# Mutating an antibody Fv against a UPF0473 protein

The target was the UPF0473 protein SAMN02745973_00066 from Eubacteriaceae, or possibly one domain of it: MQNKENEDIIYLMDENGNEEGFEIIATLTVRNKDYVILFPLEGEDDAAYIFRIDRDDNEEDVLIPVEDDNEFKDVQKEYERLLQNEEE

The starting binder was an antibody Fv: VH: DVKLQESGGGSVKLGGSLKLSCVVSGFTVSSYSMSWVRQTPEKRLELVAVILRGSGYTYYPDNVKGRFTISRDNAENTLYLQMSSLKSEDTALYYCARLIKYGVAIAYWGQGTSVTVSS VL: DIQLTQSPASLAVSLGQRATISCRASQSLPGIGSLNMHWYQHKPGQPPKLLIKYVSILQSGVPARFSGSGSGTDFTLNIHPVEEEDTATYYCQHRSSMRFTFGGGTKLEIK

Backbone model:
Amino acid sequence: MQNKENEDIIYLMDENGNEEGFEIIATLTVRNKDYVILFPLEGEDDAAYIFRIDRDDNEEDVLIPVEDDNEFKDVQKEYERLLQNEEE
Amino acid sequence: DVKLQESGGGSVKLGGSLKLSCVVSGFTVSSYSMSWVRQTPEKRLELVAVILRGSGYTYYPDNVKGRFTISRDNAENTLYLQMSSLKSEDTALYYCARLIKYGVAIAYWGQGTSVTVSS
Amino acid sequence: DIQLTQSPASLAVSLGQRATISCRASQSLPGIGSLNMHWYQHKPGQPPKLLIKYVSILQSGVPARFSGSGSGTDFTLNIHPVEEEDTATYYCQHRSSMRFTFGGGTKLEIK
Repeated sequence: MQNKENEDIIYLMDENGNEEGFEIIATLTVRNKDYVILFPLEGEDDAAYIFRIDRDDNEEDVLIPVEDDNEFKDVQKEYERLLQNEEE
Repeated sequence: DVKLQESGGGSVKLGGSLKLSCVVSGFTVSSYSMSWVRQTPEKRLELVAVILRGSGYTYYPDNVKGRFTISRDNAENTLYLQMSSLKSEDTALYYCARLIKYGVAIAYWGQGTSVTVSS
Repeated sequence: DIQLTQSPASLAVSLGQRATISCRASQSLPGIGSLNMHWYQHKPGQPPKLLIKYVSILQSGVPARFSGSGSGTDFTLNIHPVEEEDTATYYCQHRSSMRFTFGGGTKLEIK
């Protein structure tokens, strides 16, 4: 119950071992793969990020940056569909 | 029915402090990301602070960071803005605001409470 | 940081004609971020009112004579036909991080 206050944020480790925080904007499924859209909490970067949610060898979730252009476009198209149906 | 009602504005001297309140009804204050947005005398709109739903993570632009604190109280269903070390550029009409589901736009605004900082 | 420049700063439009208001971002809004452009109407004595979210989606209760479009750096609010009640200042707003950025506003008057 008590990690529930972090439902809308996530912390990821950068390549230097530093922790970076992100707001979870949306979670969506495309072609049976799950994705998350993240906005950085701090820093100079104004970019939104798309990560795929995969499983590691211990059956735990890992977030993998989406590098493939077609995969990125498919996720972006699904996000646009979600926004059309957003309730206030 | 969603309602947001600000209070606590007034005149204050440079370097002074003021606490704004926003009583909300029609929803629980922690169920939506909330913000304070101000309109300057020049009619510019500026973000002042954000508090995320759930987590309660807070964000401040550089020009108010360290001087302003956004907070909420579920028992009173109230959003707060504690302001300190006030400057003349903080003179503005302060709006309490509720963000839409994805937290990127403002669907509901209060009527605003006026803050005047004078020497 | 991304800055938003609105143009024109003010305009006067005859009743029933088209008003076109532009919002330009100081740099291209990458990927998903290009969708997070929103428009507000602000009449004196009232709080701002959300008109259009995500570039082109009308907020509930907003008349169909309002429309939005754009991508990259260039975004547009159109009002057609313009009615007397549209006298207001219009603001664009962007968010793709914790930063909310507002344009400087465009004042619309009906001739």

The site combined exposed hydrophobic residues with acidic loops. VH CDR-H2 met target Asp8 and Ile9, while CDR-H3 reached target Ile25, Phe39 and Glu86. VL CDR-L1 and CDR-L2 lay against the target's helical surface around Tyr79 and Leu83, and CDR-L3 followed the target loop from Pro40 to Asp46.

All structures were predicted, and all binding outcomes were computed from their interfaces rather than measured. Binder residues carry the prefix VH or VL, with sequential numbering along each chain.

## 1. VH Tyr59→Phe

The binder was modified through VH Tyr59→Phe, and its predicted affinity held steady. This CDR-H2 tyrosine had no consistent target contact, and phenylalanine only grazed target Leu41, so the hydroxyl appeared dispensable. The starting design remained the running best.

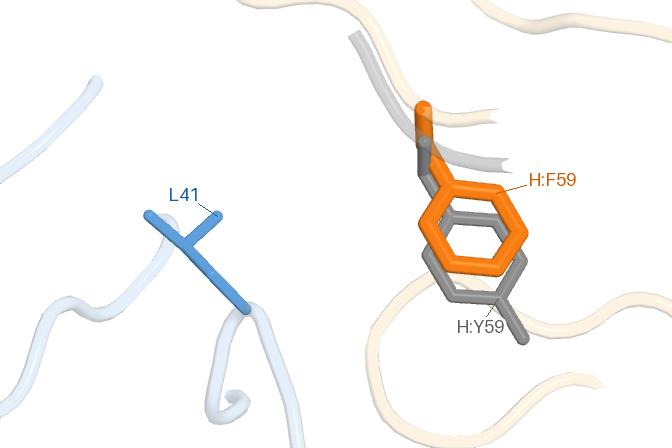
VH Tyr59→Phe is shown beside target Leu41, with the old side chain gray, the new one orange and the target blue. Throughout, dashed lines are the polar contacts of just the one model drawn; the text counts only contacts that most of the models share.

## 2. VL Ile32→Val

The outcome of VL Ile32→Val was no real change in predicted binding. In CDR-L1, isoleucine lay against target Ile37, Ala48, Ile50, Gln76 and Tyr79. The shorter valine kept only target Gln76 and Tyr79, suggesting that a smaller hydrophobic group could suffice. The mutation was not kept.

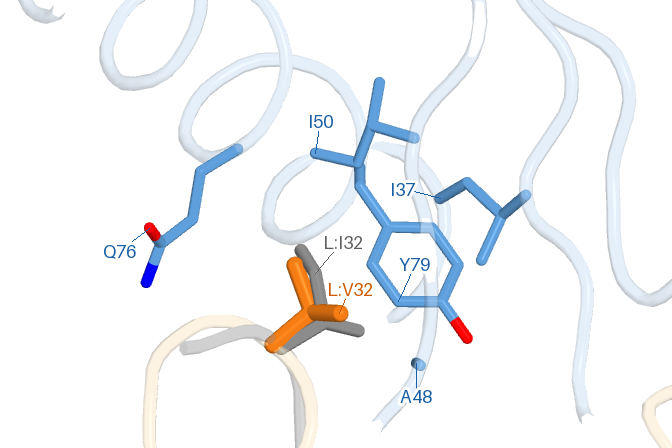
VL Ile32→Val is shown with target Ile37, Ala48, Ile50, Gln76 and Tyr79.

## 3. VL Ser96→Met

Binding was computed for the VL Ser96→Met variant, and the result was parity with the running best. The CDR-L3 serine had hydrogen-bonded to the backbone of target Asp46, which methionine scarcely reached. That bond therefore seemed inessential, although serine was retained.

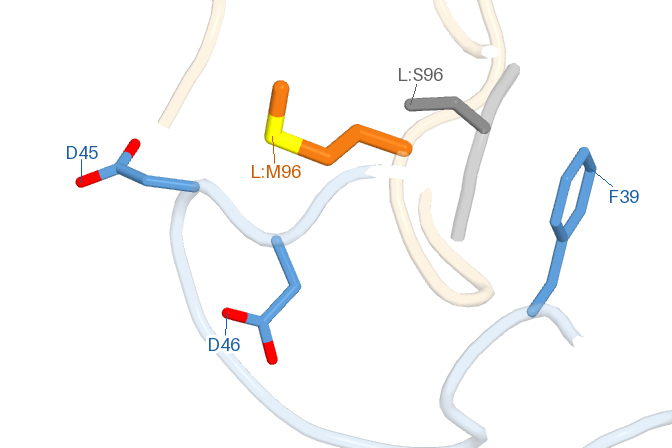
VL Ser96→Met is shown with target Phe39, Asp45 and Asp46.

## 4. VH Ser55→Tyr, VL Ile32→Ser and VL Arg95→Ile

For VH Ser55→Tyr, VL Ile32→Ser and VL Arg95→Ile together, modelling indicated severely impaired binding. The original residues had supplied, respectively, hydrogen bonding to target Asp8, hydrophobic packing around target Ile50 and Tyr79, and a salt bridge to target Glu23. The variant could not be placed reliably, so its contacts were unknown. It was discarded, with no single mutation identifiable as the cause.

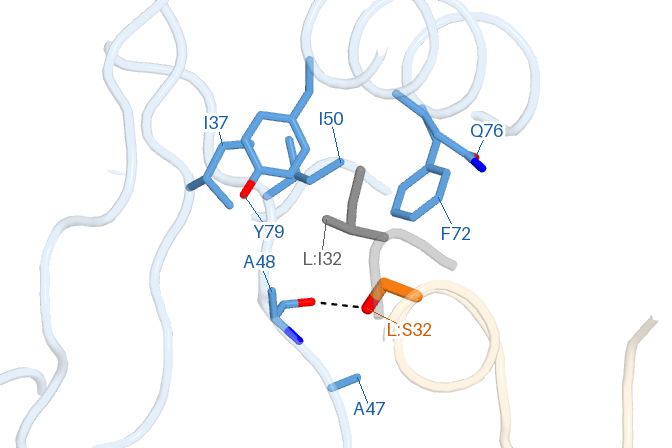
VL Ile32→Ser is shown with target Ile37, Ala47, Ala48, Ile50, Phe72, Gln76 and Tyr79.

## 5. VL Ser97→Trp

The effect of VL Ser97→Trp was a large reduction in predicted target engagement. Serine had rested against target Pro40, whereas the variant had no dependable binding geometry. The bulky indole may have been hard to accommodate between CDR-L3 and the target loop. Serine stayed.

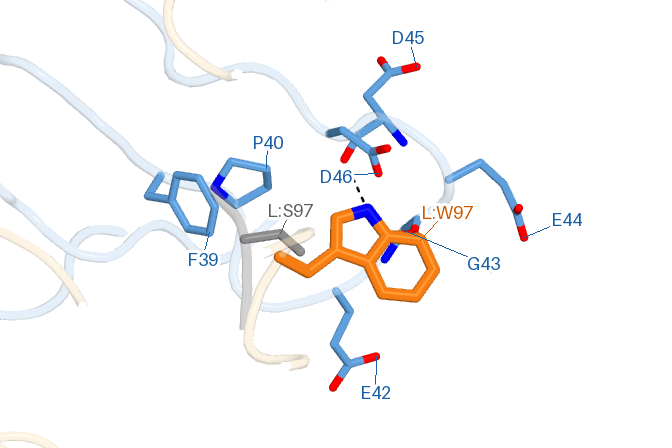
VL Ser97→Trp is shown with target Phe39, Pro40 and Glu42 through Asp46.

## 6. VL Gly31→Leu

The binder was altered through VL Gly31→Leu, and its predicted affinity fell. This CDR-L1 glycine had only brushed target Gln76. Leucine packed against target Phe72, while VL Tyr54 lost its packing against target Glu86. The added hydrophobic contact brought no net benefit, perhaps because the loop had to adjust around it, and the mutation was dropped.

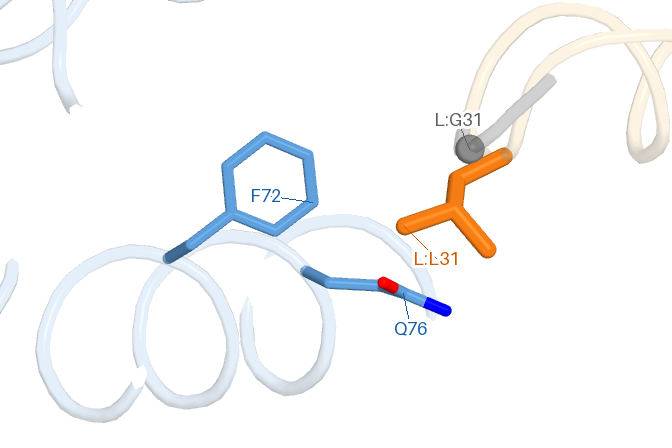
VL Gly31→Leu is shown with target Phe72 and Gln76.

## 7. VL Gly31→Asn

The outcome of VL Gly31→Asn was essentially unchanged predicted binding. Asparagine also reached target Phe72, and VL Lys53 gained a salt bridge to target Glu88. Glycine was thus replaceable, and a polar side chain may have suited this position better than leucine did. The running best was unchanged.

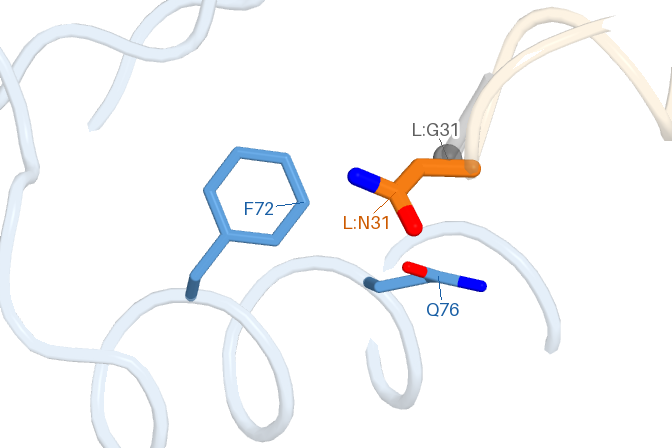
VL Gly31→Asn is shown with target Phe72 and Gln76.

## 8. VH Ser55→Phe

Binding was computed for the VH Ser55→Phe variant, and the result was a large loss relative to the running best. The CDR-H2 serine had bonded to target Asp8 through both backbone and side chain while touching target Ile9. No trustworthy complex emerged with phenylalanine, which was rejected. Losing a hydroxyl suited to the carboxylate, adding bulk, or both could have been responsible.

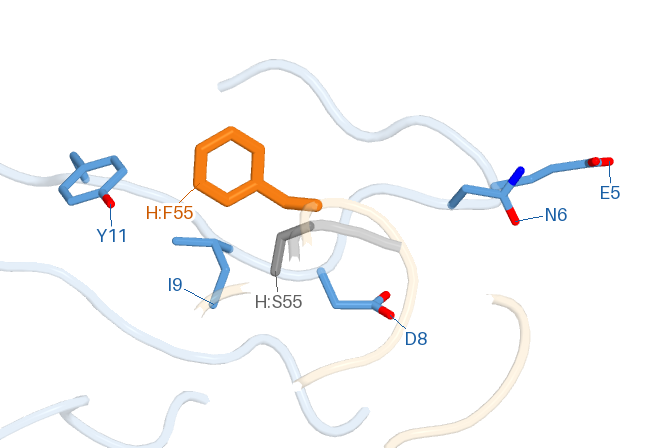
VH Ser55→Phe is shown with target Glu5, Asn6, Asp8, Ile9 and Tyr11.

## 9. VH Tyr59→His

For VH Tyr59→His, modelling indicated essentially unaltered binding. Neither residue held a stable target contact. Elsewhere, VL Ile32 gained contact with target Phe72 and VL Tyr54 let go of target Glu86. As in step 1, the position appeared peripheral, and tyrosine was kept.

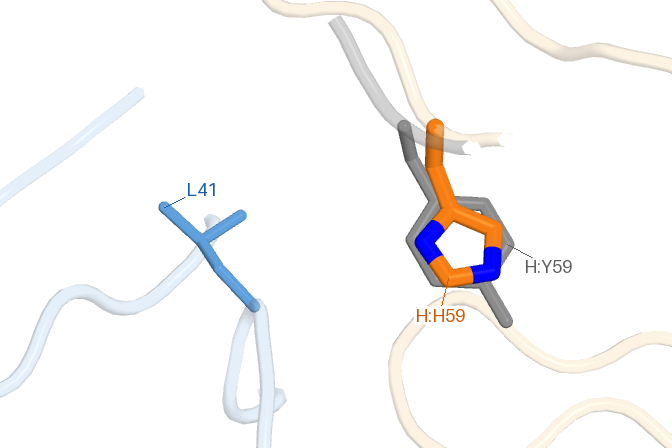
VH Tyr59→His is shown with target Leu41.

## 10. VH Ser55→Ala, VL Ile57→Lys and VL Ser97→Val

The joint effect of VH Ser55→Ala, VL Ile57→Lys and VL Ser97→Val was sharply reduced predicted engagement. The mutations removed the hydroxyl bonded to target Asp8, put a charge where CDR-L2 had packed against target Leu83 and Gln84, and added a branched group beside target Pro40. Each was a plausible liability, but the variant's placement was uncertain and their effects were inseparable. None was kept.

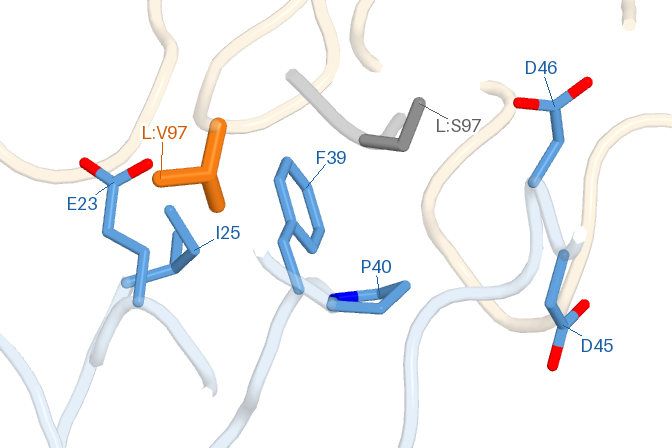
VL Ser97→Val, with the variant laid onto the earlier design's pose, is shown with target Glu23, Ile25, Phe39, Pro40, Asp45 and Asp46.

## 11. VH Tyr102→Leu, VL Ser97→Asn and VL Arg99→Gly

The binder was modified through VH Tyr102→Leu, VL Ser97→Asn and VL Arg99→Gly, and its predicted affinity fell. In CDR-H3, leucine preserved the tyrosine's contacts with target Leu82, Leu83 and Glu86 but lost target Ile25 and Ala26. In CDR-L3, asparagine traded target Pro40 for Glu42 and the Gly43 backbone. Glycine gave up the arginine's salt bridge to target Asp46 and its bond to target Gly43. Reduced reach and lost charge pairing may both have contributed, and the set was discarded.

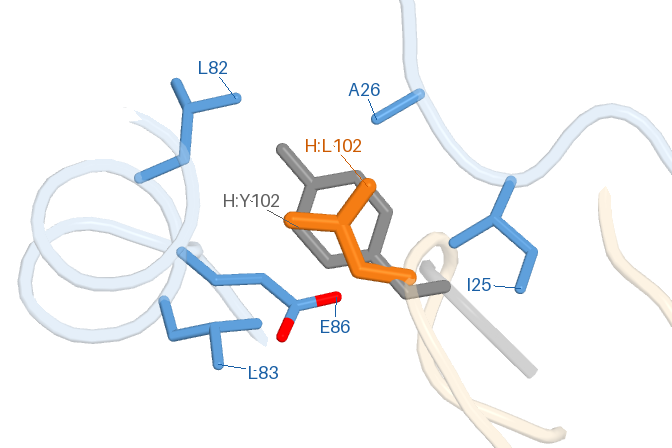
VH Tyr102→Leu is shown with target Ile25, Ala26, Leu82, Leu83 and Glu86.

## 12. VL Leu35→Lys, VL Ser97→Val and VL Met98→His

The outcome of VL Leu35→Lys, VL Ser97→Val and VL Met98→His was a large loss of predicted binding. Leucine had covered target Tyr79, Glu80 and Leu83, while serine and methionine had met target Pro40 and Leu41, respectively. Charged or polar groups may have matched the hydrophobic partners poorly, but no reliable complex was available to confirm this. The running best stood.

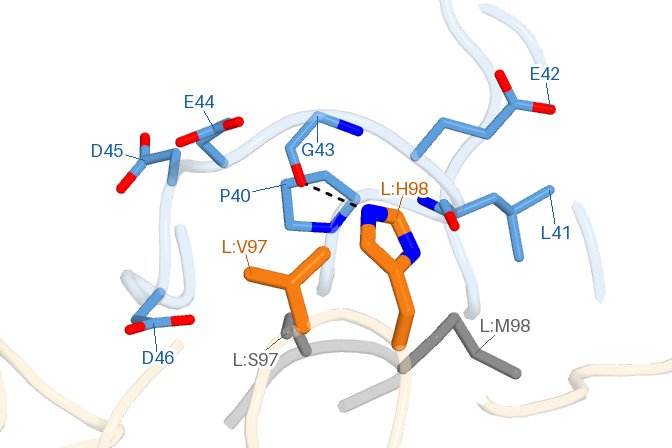
VL Ser97→Val and VL Met98→His are shown with target Pro40 through Asp46.

## 13. VH Ser55→Phe, VL Gln59→Leu and VL Ser97→Arg

Binding was computed for the variant carrying VH Ser55→Phe, VL Gln59→Leu and VL Ser97→Arg, and it fell far below the running best. Phenylalanine touched target Asn6 in place of Asp8 and Ile9, and leucine stayed against target Glu88 without the glutamine's hydrogen bond. Arginine extended beyond target Pro40 to bond with the backbone of Glu42, Gly43 and Asp45. These additions did not rescue a design containing VH Phe55, already damaging alone in step 8, and the set was rejected.

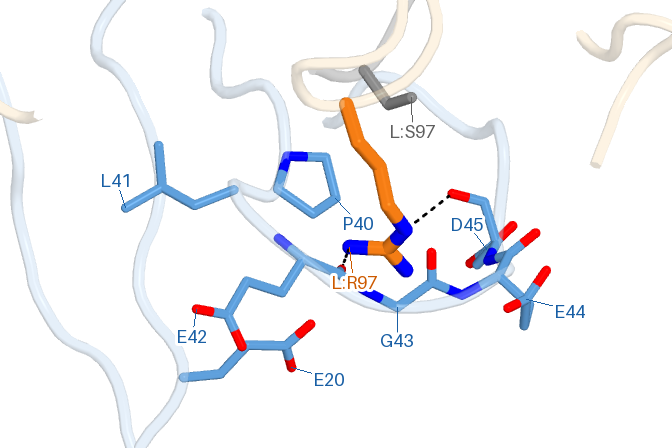
VL Ser97→Arg is shown with target Glu20 and Pro40 through Asp45.

## 14. VH Tyr102→Arg

The effect of VH Tyr102→Arg was improved predicted engagement. Tyrosine had packed across target Ile25, Ala26, Leu82, Leu83 and Glu86, bonding to the last through its own backbone. Arginine formed a salt bridge with target Glu86, hydrogen-bonded to the target Ile25 backbone and lay against target Ile25 and Tyr79. Its length and positive charge probably let it link the strand to the acidic tail, which the shorter, neutral leucine in step 11 had not done. This variant became the running best.

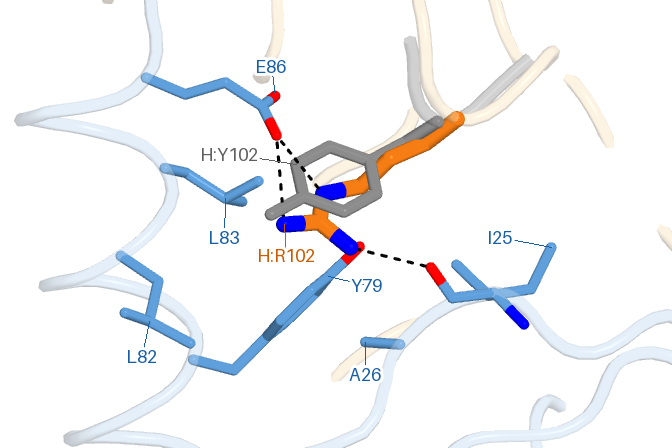
VH Tyr102→Arg is shown with target Ile25, Ala26, Tyr79, Leu82, Leu83 and Glu86.

## 15. VL Asn36→Leu

The binder was altered through VL Asn36→Leu, and its predicted affinity held steady. Both CDR-L1 side chains rested against target Phe39, so greater hydrophobicity brought no evident advantage. Contacts between CDR-H3 and the target also shifted, with gains as well as losses. Asparagine was retained.

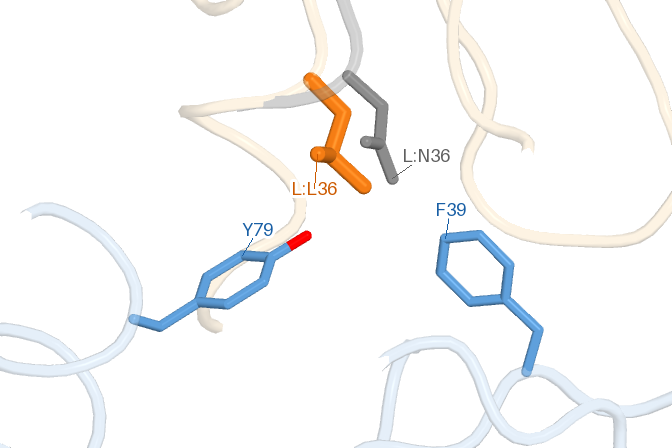
VL Asn36→Leu is shown with target Phe39 and Tyr79.

## 16. VH Gly54→Arg, VH Ser55→Thr and VL Tyr54→Pro

The outcome of VH Gly54→Arg, VH Ser55→Thr and VL Tyr54→Pro was a loss of predicted binding. Arginine packed and hydrogen-bonded along target Asn6 to Asp8, a stretch glycine had hardly touched. Threonine maintained bonding to target Asp8, and proline kept the tyrosine's contact with target Leu83. These local contacts did not explain the loss. Proline may have strained CDR-L2, but it was not tested alone. The set was dropped.

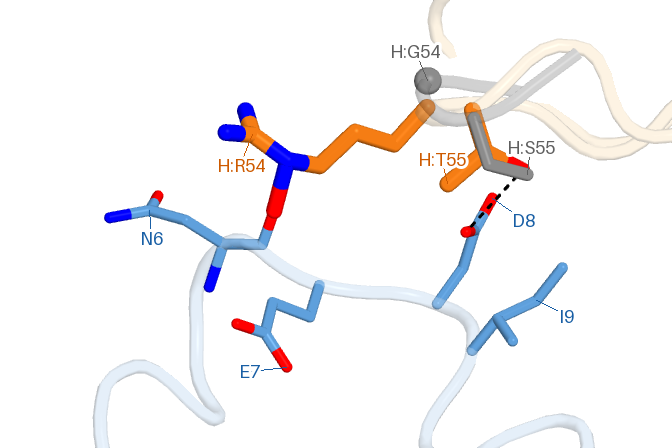
VH Gly54→Arg and VH Ser55→Thr are shown with target Asn6, Glu7, Asp8 and Ile9.

## 17. VH Gly54→Ser, VH Ile100→Ser and VL Gly33→Leu

Binding was computed for the variant carrying VH Gly54→Ser, VH Ile100→Ser and VL Gly33→Leu, and the result was a gain over the running best. VL Leu33 packed against target Phe39, Ala47 and Ala48, where glycine had made no lasting contact. VH Ser54 turned a glancing approach to target Asp8 into packing and a backbone hydrogen bond. VH Ser100, like isoleucine, only skimmed target Glu88, although VH Arg98 and VH Ala107 now engaged that residue. Covering the hydrophobic patch was a plausible source of the gain, but no mutation was isolated. All three were carried forward.

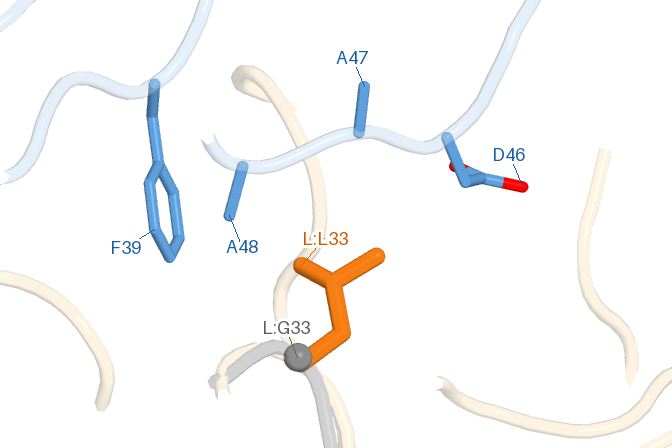
VL Gly33→Leu is shown with target Phe39, Asp46, Ala47 and Ala48.

## The final design

The best design combined VH Gly54→Ser, VH Ile100→Ser, VH Tyr102→Arg and VL Gly33→Leu. It was predicted to bind far better than the start, with a confidently modelled interface.

Final sequence: VH: DVKLQESGGGSVKLGGSLKLSCVVSGFTVSSYSMSWVRQTPEKRLELVAVILRSSGYTYYPDNVKGRFTISRDNAENTLYLQMSSLKSEDTALYYCARLSKRGVAIAYWGQGTSVTVSS VL: DIQLTQSPASLAVSLGQRATISCRASQSLPGILSLNMHWYQHKPGQPPKLLIKYVSILQSGVPARFSGSGSGTDFTLNIHPVEEEDTATYYCQHRSSMRFTFGGGTKLEIK

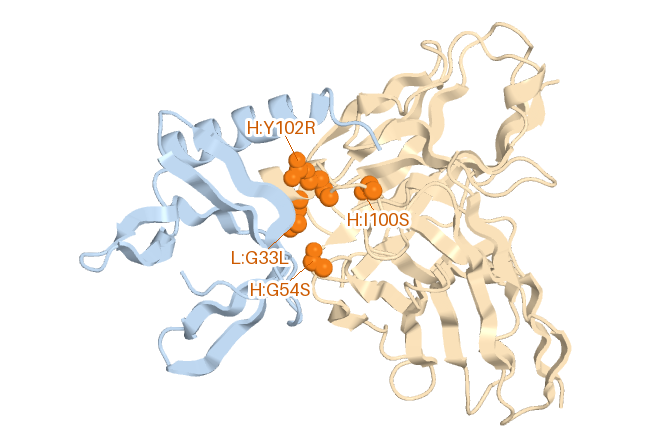
The final complex is shown with the target pale blue, the binder pale orange and side chains that differ from the start as orange spheres.

## What the target wanted from a binder

The predictions favored hydrophobic packing combined with polar and positive partners for the target's acidic residues. VL Ile32, VL Leu33 and VL Leu35 covered the surface around target Phe39, Ala48 and Tyr79, with valine tolerated at VL position 32. VL Ile57 and VL Met98 met target Leu83 and Leu41. At VH position 102, a long, positive side chain reaching target Ile25 and Glu86 was preferred. VL Arg95 and VL Arg99 paired with target Glu23 and Asp46, though neither was mutated alone.

The predictions also favored keeping serine at VH position 55, beside target Asp8, and at VL position 97, near the target's Pro40 loop. Every variant that replaced either fared worse, although only VH Phe55 and VL Trp97 were tested singly. Large aromatics at these positions were the clearest changes to avoid, followed by leucine at VL position 31, where an extra contact came with weaker predicted binding.